# Fitting an antibody to the charged strands and loops of a DUF6597 protein

This site asks a binder to satisfy acidic side chains, arginines and exposed backbone groups while covering the small nonpolar patches between them. Every polar group pulled out of water needs a well-placed partner. The target is a DUF6597 domain-containing protein from Actinomycetota, and the binder is an antibody Fv. All structures and binding outcomes here are computed, not measured.

Target: MEFRFVSRRPEGLERFVESIWFARGRIDYPDERIAPTGSTVAVVVLGDPIRETPADGAGEPLVTGTGFLLGPHDRPVVNEPLGETHCVGIVTTPVGCEAVFGIRPATIRGRVVDLLTAWPAATPLRRRLLHLDAPAPAPTPCSTPSPRP

Starting Fv: VH: DVQLQESGPSLVKPSQTLSLTCSVTGDSVSSGFWSWIRKFPGNRLEYMGYVFSRGIAYYNPSLKSRISITRDTSKNQYYLDLNSVTTEDTATYYCANLIRGYWGQGTLVTVSA VL: DIVLTQSPATLSVTPGNSVSLSCRASQSVKEFLHWYQQKSHESPRLLIKYGTKLISGIPSRFRGRGRGTRFRLSINSVETEDFGMYFCQQVLQRIGTFGGGTKLEIK

Here is the predicted structure of the unmutated complex.
């Protein structure tokens, strides 16, 4: 199964949102990442679950079939797909984290938390994204209404 | 067309190290999650552990002082070493990639004096 | 440690009848439970992932339900090829434990 990744910078929102991305397909390895300094990442899970593990000592792994919020971090976080990947991501600036999620970045620094608990607006967003998951068109973040409160 | 094949001794004496090899064809052990699972007499399954990216491994806590799972990407193989075996380690041993659904055929290892 | 208890240990059924197999977890595993079938002289085969999701190629007579601590696998109108062992596995943890299994045999 072919893996596909698309990322875009939203025009006019650069102060708040660094990028919106889409990923779908089979990933056959864990990925270790460091987001840009100060960024917060929200991931909406539309496919099989993901185990997201923060850096040593920062907390327990989160296994989620709905989504997670990853706070600012300066050490690698491990993303373990537990099957086929299908997800949408939102990368916010520090100002954007508070504006979009209502969360000060410092309170989630180094942590991985459940998305729907931390950002309830993600529930109707995820429902709409699941409806756009038709076989013919591949959904992209740019073709979906912005997920703003 | 992915195949996993276990190889190694069928008989091991107590206190020795049980060493098994999984040979993989049709996929690379350099990526993905590569597991060992065993089935005891009486049909009980035990997940022993796995190795993945960069050779990092995770083990069943009940075995962690005795178990090692490693890989050799140049041979496209990964390995199980289980130290200090007893007769209670008698089982059919499977190598597997659980995420992709690949299993070896299993190999019976008997631990007997 | 999460213990999975499967019941019954053995289930005898006449082909054409329906059955339901139980898996109970000692603590919540949410939806993170898989069901496997293992026929004689074969390796295990995944039937159901994440409590309810049928694997491609598995007949629709298999159905999974439940979440939390109580899960069931049902087989509508059992066929002769369905006899064998059935296992549940929790996949919440990295090292996911298996249940003790249910043997489905011809009555």
């Amino acid at each position: 199964m072919e893996f596909r990744f698309v990322s875009r910078r939203p025009e006019g929102l650069e102060r708040f949102v660094e990028s919106i991305w889409f990923a779908r397909g089979r990933i056959d390895y864990p990925d270790e990442r460091i987001a840009p300094t100060g960024s917060t990442v929200a991931v909406v899970v539309l496919g099989d679950p993901i185990r997201e593990t923060p850096a040593d000592g920062a907390g327990e792994p989160l296994v989620t079939g709905t989504g997670f919020l990853l706070g600012p971090h300066d050490r690698p976080v491990v993303n373990e797909p537990l099957g086929e990947t299908h997800c949408v991501g939102i990368v916010t600036t520090p100002v954007g984290c508070e504006a979009v999620f209502g969360i000060r970045p410092a309170t989630i620094r180094g942590r991985v938390v459940d998305l729907l608990t931390a950002w309830p607006a993600a529930t109707p967003l995820r429902r709409r994204l699941l409806h756009l998951d038709a076989p013919a068109p591949a959904p992209t973040p740019c073709s979906t209404p912005s997920p703003r409160p | 067309d992915v195949q996993l094949q276990e190889s190694g001794p069928s008989l091991v004496k107590p206190s020795q190290t049980l060493s098994l090899t999984c040979s993989v064809t049709g996929d690379s052990v350099s990526s993905g999650f590569w597991s060992w699972i065993r089935k005891f007499p009486g049909n009980r399954l035990e997940y022993m552990g796995y190795v993945f990216s960069r050779g990092i491994a995770y083990y069943n806590p009940s075995l962690k002082s005795r178990i090692s799972i490693t890989r050799d990407t140049s041979k496209n193989q990964y390995y199980l070493d289980l130290n200090s075996v007893t007769t209670e380690d008698t089982a059919t041993y499977y190598c597997a990639n659980l995420i992709r659904g690949y299993w070896g055929q299993g190999t019976l290892v008997t631990v007997s004096a | 440690d999460i213990v999975l208890t499967q019941s019954p240990a053995t289930l005898s059924v006449t082909p054409g009848n329906s059955v339901s197999l139980s898996c109970r977890a000692s603590q919540s595993v949410k939806e993170f439970l898989h069901w496997y079938q293992q026929k004689s002289h074969e390796s295990p085969r995944l039937l159901i992932k994440y409590g309810t999701k049928l694997i491609s190629g598995i007949p629709s007579r298999f159905r999974g339900r439940g979440r939390g601590t109580r899960f069931r696998l049902s087989i509508n109108s059992v066929e002769t090829e369905d006899f064998g062992m059935y296992f549940c596995q929790q996949v919440l943890q990295r090292i996911g434990t298996f249940g003790g299994g249910t043997k489905l045999e011809i009555k």

Binder residues carry H: or L: for the heavy or light chain, numbered sequentially along each, and target residues have no prefix. Initially the heavy chain meets Asp28, Pro30, Glu32, Glu80 and Leu82, while the light chain covers the surface around Pro49, Arg51 and Val63 and also reaches Glu80. Each mutant is built on the best design so far, the incumbent.

## 1. H:Arg100Asn

H:Arg100Asn yields a looser predicted binder than the starting design, which stays. In CDR-H3 the arginine only grazes Asp28, and the asparagine cannot be placed reliably. So slight a contact explains little, though longer-range attraction to the acid may contribute.

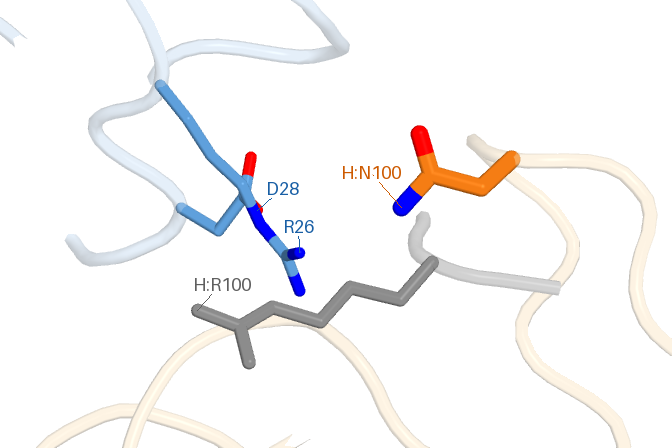
H:Arg100Asn near Arg26 and Asp28, with the old side chain gray, the new one orange and target residues blue. Only one of the repeated predictions is pictured each time, with dashes for its possible hydrogen bonds; the text goes by what most predictions agree on, which may be fewer bonds.

## 2. H:Phe33Tyr

Of the incumbent and the H:Phe33Tyr mutant, the better predicted binder is the mutant. The CDR-H1 phenylalanine rests against Glu80, whereas tyrosine hydrogen-bonds to the Pro81 backbone. The added hydroxyl probably helps by satisfying a strand carbonyl without sacrificing the ring. H:Tyr33 is carried forward.

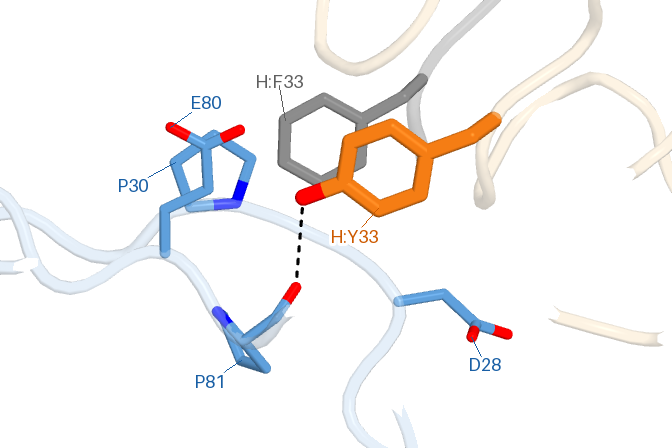
H:Phe33Tyr among Asp28, Pro30, Glu80 and Pro81.

## 3. L:Lys49His and L:Tyr50Ser

L:Lys49His with L:Tyr50Ser is predicted to be strongly detrimental to binding, so the incumbent stands. The framework lysine forms a salt bridge with Asp48, while the CDR-L2 tyrosine lies against Asp48 and Pro49 and hydrogen-bonds to the Leu82 backbone. The mutant has no dependable pose. Losing the charge, the ring or both could be responsible.

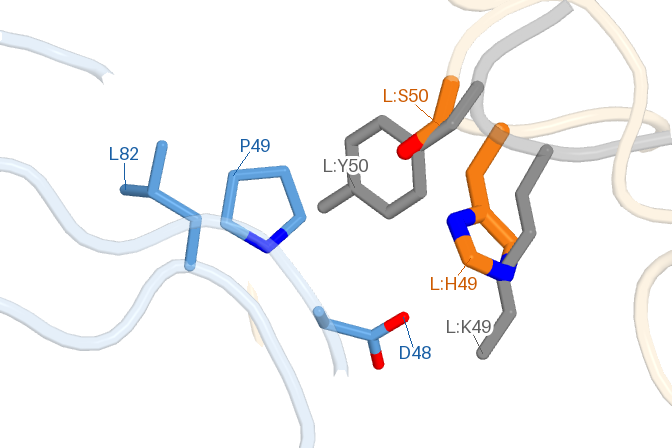
L:Lys49His and L:Tyr50Ser beside Asp48, Pro49 and Leu82.

## 4. L:Phe32Ser and L:Arg94Tyr

With L:Phe32Ser and L:Arg94Tyr, predicted binding worsens sharply, and neither is kept. The CDR-L1 phenylalanine covers Pro49, Val63 and Thr64. The CDR-L3 arginine pairs with Glu80 and leans on Arg51 despite their like charges. The mutant's placement is uncertain, and the two effects cannot be separated.

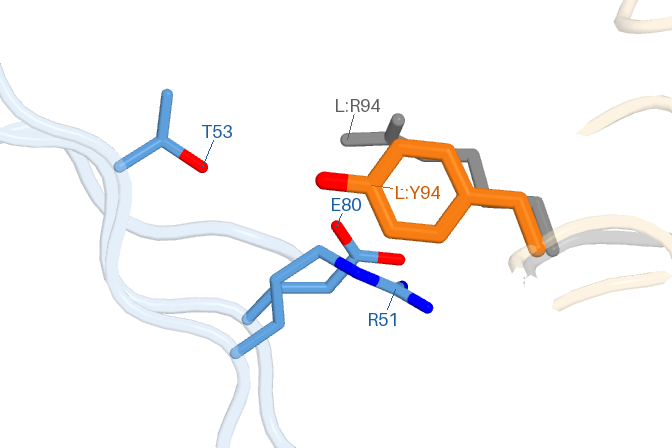
L:Arg94Tyr laid onto the earlier design's pose, with Arg51, Thr53 and Glu80.

## 5. H:Phe52Tyr and L:Phe32Leu

Set against the incumbent, the H:Phe52Tyr and L:Phe32Leu mutant is about equal in predicted binding and is not adopted. Either CDR-H2 ring sits on Pro30, and leucine keeps Pro49 and Val63 while giving up Thr64. H:Tyr33 gains a hydrogen bond to Glu80 as H:Ser53 leaves Pro30, so these small changes may cancel.

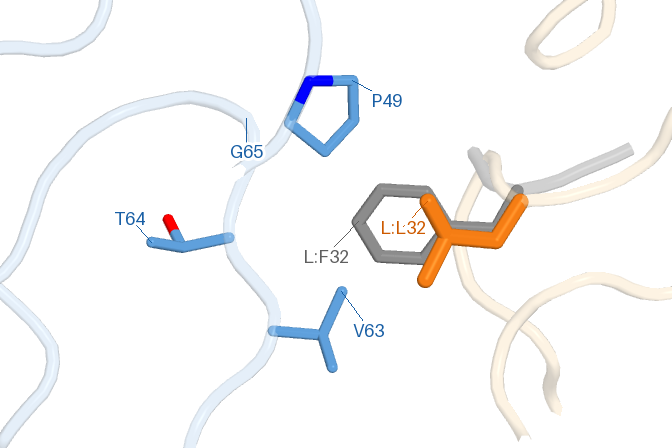
L:Phe32Leu beside Pro49, Val63, Thr64 and Gly65.

## 6. H:Gly101Asp

H:Gly101Asp yields a binder predicted to be roughly equivalent to the incumbent, which stays. Neither residue at this CDR-H3 position makes lasting contact with the target, which probably explains why the added charge is tolerated.

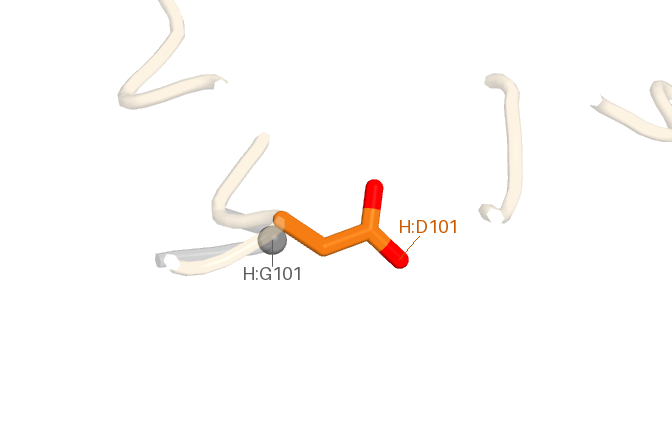
H:Gly101Asp, with no target residue near enough to draw.

## 7. L:Arg94Ile

Between the incumbent and the L:Arg94Ile mutant, the incumbent is by far the better predicted binder. Isoleucine cannot reproduce the salt bridge to Glu80, and no reliable pose emerges. Here the position is tested alone, and arginine's reach and charge appear to outweigh any repulsion from Arg51.

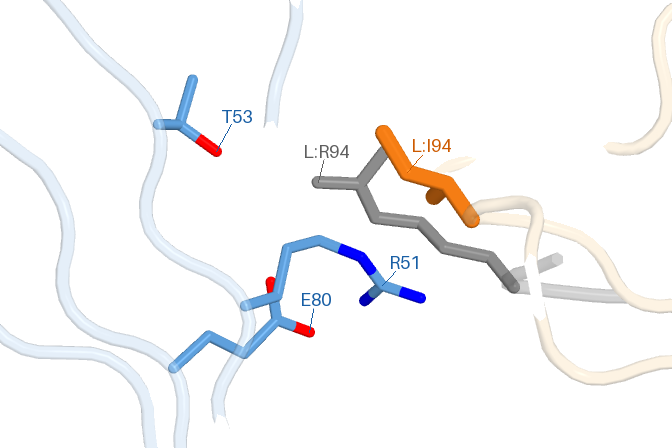
L:Arg94Ile with Arg51, Thr53 and Glu80.

## 8. H:Asp27Gln and L:Gln93Trp

H:Asp27Gln with L:Gln93Trp is expected to harm binding, and the pair is dropped. The CDR-H1 aspartate forms a salt bridge with Arg26, whereas neutral glutamine merely brushes Asp28. In CDR-L3, glutamine and tryptophan both just skim Arg51. The lost ion pair is the likelier cause, though it is not isolated.

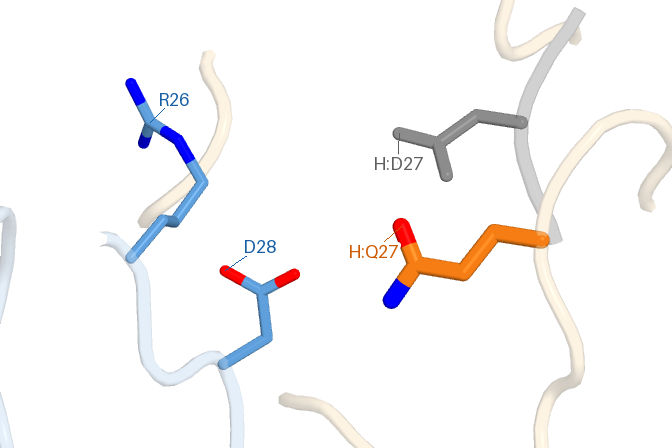
H:Asp27Gln near Arg26 and Asp28.

## 9. H:Phe52Arg and L:Val91Ile

With H:Phe52Arg and L:Val91Ile, predicted binding improves greatly. In CDR-H2, a ring on Pro30 gives way to an arginine bridging Asp31 and Glu80. In CDR-L3, where valine makes no persistent contact, isoleucine hydrogen-bonds through its backbone to Arg51.

Around them, H:Tyr50 hydrogen-bonds to Glu80, H:Ser53 does so to Asp31, and H:Tyr33 settles against Glu80. H:Gly32 and H:Arg100 release Asp28, and H:Ser53 leaves Pro30. A polar network around the two acids plausibly outweighs those losses, although neither substitution can claim the gain alone. Both are carried forward.

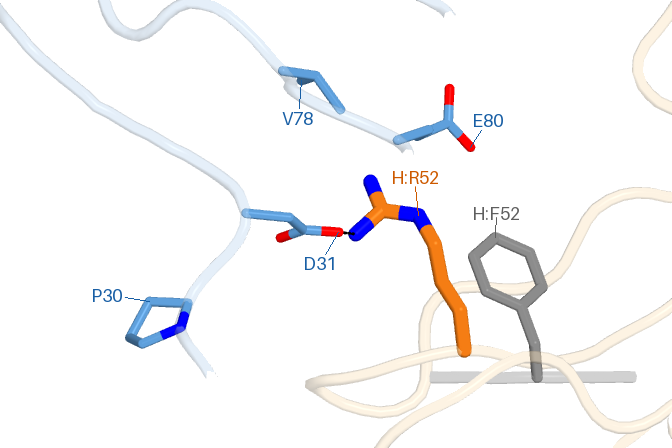
H:Phe52Arg among Pro30, Asp31, Val78 and Glu80.

## 10. H:Tyr58His and L:Phe32Met

Compared with the incumbent, the H:Tyr58His and L:Phe32Met mutant has inferior predicted binding and is discarded. Histidine loses the CDR-H2 tyrosine's glancing contact with Glu80, and methionine holds Pro49 and Val63 but not Thr64. The main cost may be indirect: H:Arg52 abandons both acids for Pro30, and H:Tyr50 loses its bond to Glu80.

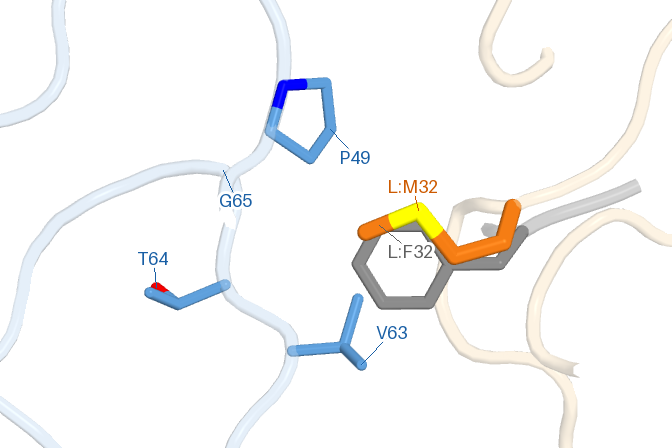
L:Phe32Met beside Pro49, Val63, Thr64 and Gly65.

## 11. H:Tyr33Arg and L:Phe32Val

H:Tyr33Arg with L:Phe32Val yields a much looser predicted binder, leaving the incumbent in place. The new arginine preserves tyrosine's contacts and adds a salt bridge to Glu80, but H:Arg52 loses its own, suggesting that the two cations compete. H:Ser53 also releases Asp31. Valine gives up the ring's packing and only grazes Val63 and Leu82, so either substitution could contribute.

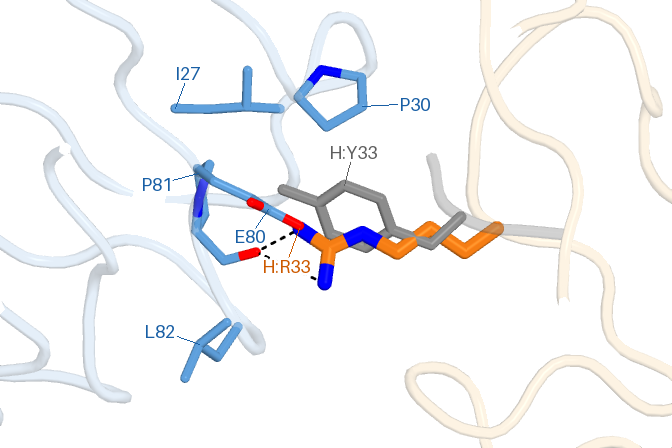
H:Tyr33Arg with Ile27, Pro30, Glu80, Pro81 and Leu82.

## 12. H:Arg52Leu and L:Arg94Tyr

Of the incumbent and the mutant bearing H:Arg52Leu and L:Arg94Tyr, the incumbent is predicted to bind far better. Leucine lies on Pro30, and tyrosine keeps the packing against Arg51 and the hydrogen bond to Thr53. Neither can form salt bridges with Asp31 or Glu80, and renewed heavy-chain contacts with Asp28 apparently fail to compensate.

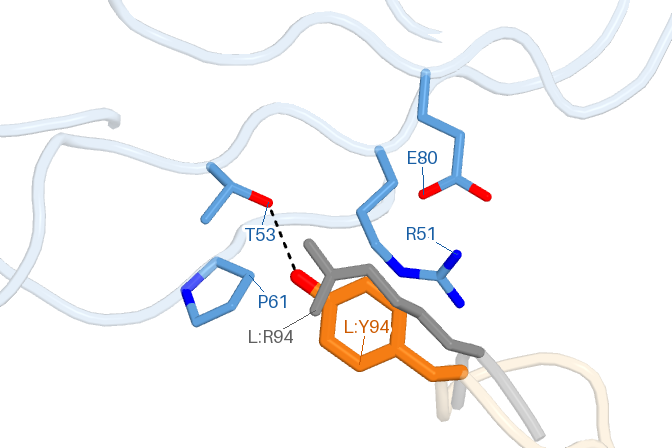
L:Arg94Tyr among Arg51, Thr53, Pro61 and Glu80.

## 13. H:Arg54Lys and L:Phe32Asn

H:Arg54Lys with L:Phe32Asn is predicted to benefit binding, and both join the incumbent. The local contacts do not explain this: the CDR-H2 lysine loses arginine's salt bridge to Glu32, and asparagine retains only Val63.

The pose shifts, however, bringing L:Ile91 onto Val63 and L:Leu92 onto Pro61. That nonpolar packing may repay the losses, which also include hydrogen bonds from H:Ser53 to Asp31 and from L:Lys30 to the Val63 backbone.

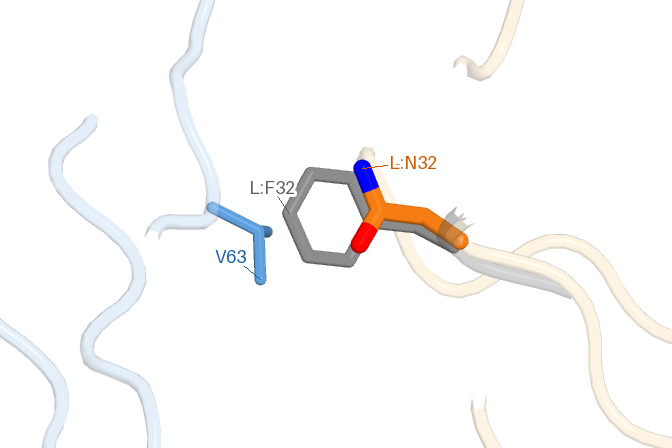
L:Phe32Asn beside Val63, with the old binder laid onto the new pose.

## 14. L:Tyr50Val and L:Leu92Met

With L:Tyr50Val and L:Leu92Met, modelled binding worsens greatly, and the incumbent stays. Valine still meets Pro49, while methionine keeps the backbone bond to Arg51 but moves from Pro61 to Val63. The pose shifts, and H:Tyr33, H:Tyr50 and H:Arg52 all lose contacts with Glu80. Light-chain packing thus seems to help position the heavy chain.

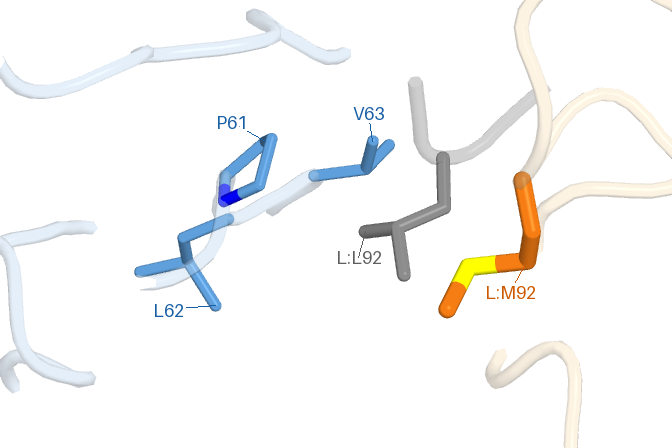
L:Leu92Met alongside Pro61, Leu62 and Val63.

## 15. H:Ser31Gln and L:Leu92Ile

Against the incumbent, the H:Ser31Gln and L:Leu92Ile mutant is far inferior in predicted binding and is set aside. In CDR-H1, serine's contact with Asp28 becomes glutamine's with Tyr29. Isoleucine trades Pro61 for Val63 and loses the backbone bond to Arg51. L:Asn32 and L:Ile91 come off Val63, and H:Arg52 loses its bridge to Glu80. Branching near the backbone may unsettle CDR-L3, though glutamine could share the blame.

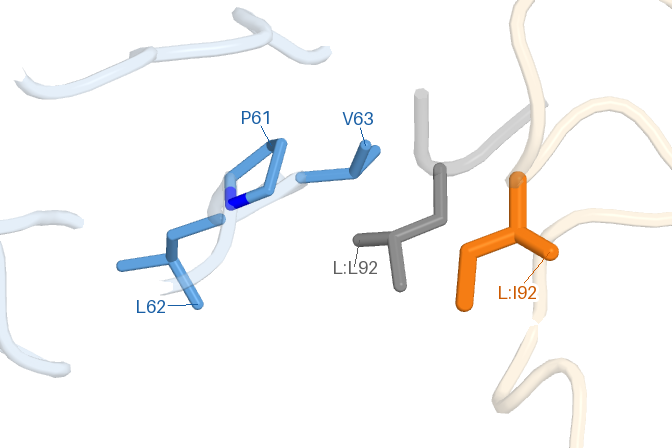
L:Leu92Ile alongside Pro61, Leu62 and Val63.

## What this target wants

The best design is mutant 13, which carries H:Phe33Tyr, H:Phe52Arg, H:Arg54Lys, L:Phe32Asn and L:Val91Ile. It is predicted to bind far better than the start, with a confidently modelled interface.

Final Fv: VH: DVQLQESGPSLVKPSQTLSLTCSVTGDSVSSGYWSWIRKFPGNRLEYMGYVRSKGIAYYNPSLKSRISITRDTSKNQYYLDLNSVTTEDTATYYCANLIRGYWGQGTLVTVSA VL: DIVLTQSPATLSVTPGNSVSLSCRASQSVKENLHWYQQKSHESPRLLIKYGTKLISGIPSRFRGRGRGTRFRLSINSVETEDFGMYFCQQILQRIGTFGGGTKLEIK

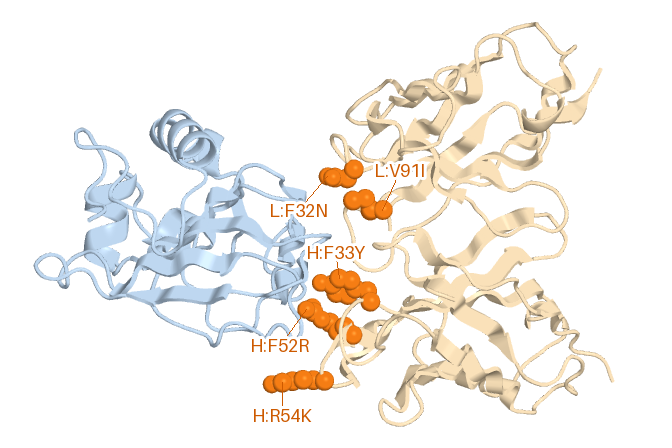
The final complex, with the target pale blue, the binder pale orange and side chains that differ from the start as orange spheres.

The predictions favor a polar network centered on Glu80. H:Arg52 bridges it and Asp31 and bonds to the Asn79 backbone, H:Tyr50 adds a hydrogen bond, and H:Tyr33 lies against it while reaching the Pro81 backbone. They also favor L:Arg94, although in the final pose it contacts Val78 and Glu80 without a salt bridge, and probably an acid at H:Asp27, opposite Arg26.

For the nonpolar patches, the preferred arrangement puts L:Ile91 on Val63 and L:Leu92 on Pro61, both offering their backbones to Arg51, with H:Ile99 on Leu82 and L:Tyr50 on Pro49. Neither a ring at L:32 nor a salt bridge to Glu32 appears essential.

The predictions argue against removing H:Arg52, L:Arg94 or H:Arg100, and more tentatively against a second arginine at H:33 or smaller residues at L:50. Above all, they disfavor disturbing the bridge from H:Arg52 to Glu80: every mutant that loses it is predicted to bind worse, even when the substitutions lie in the other chain.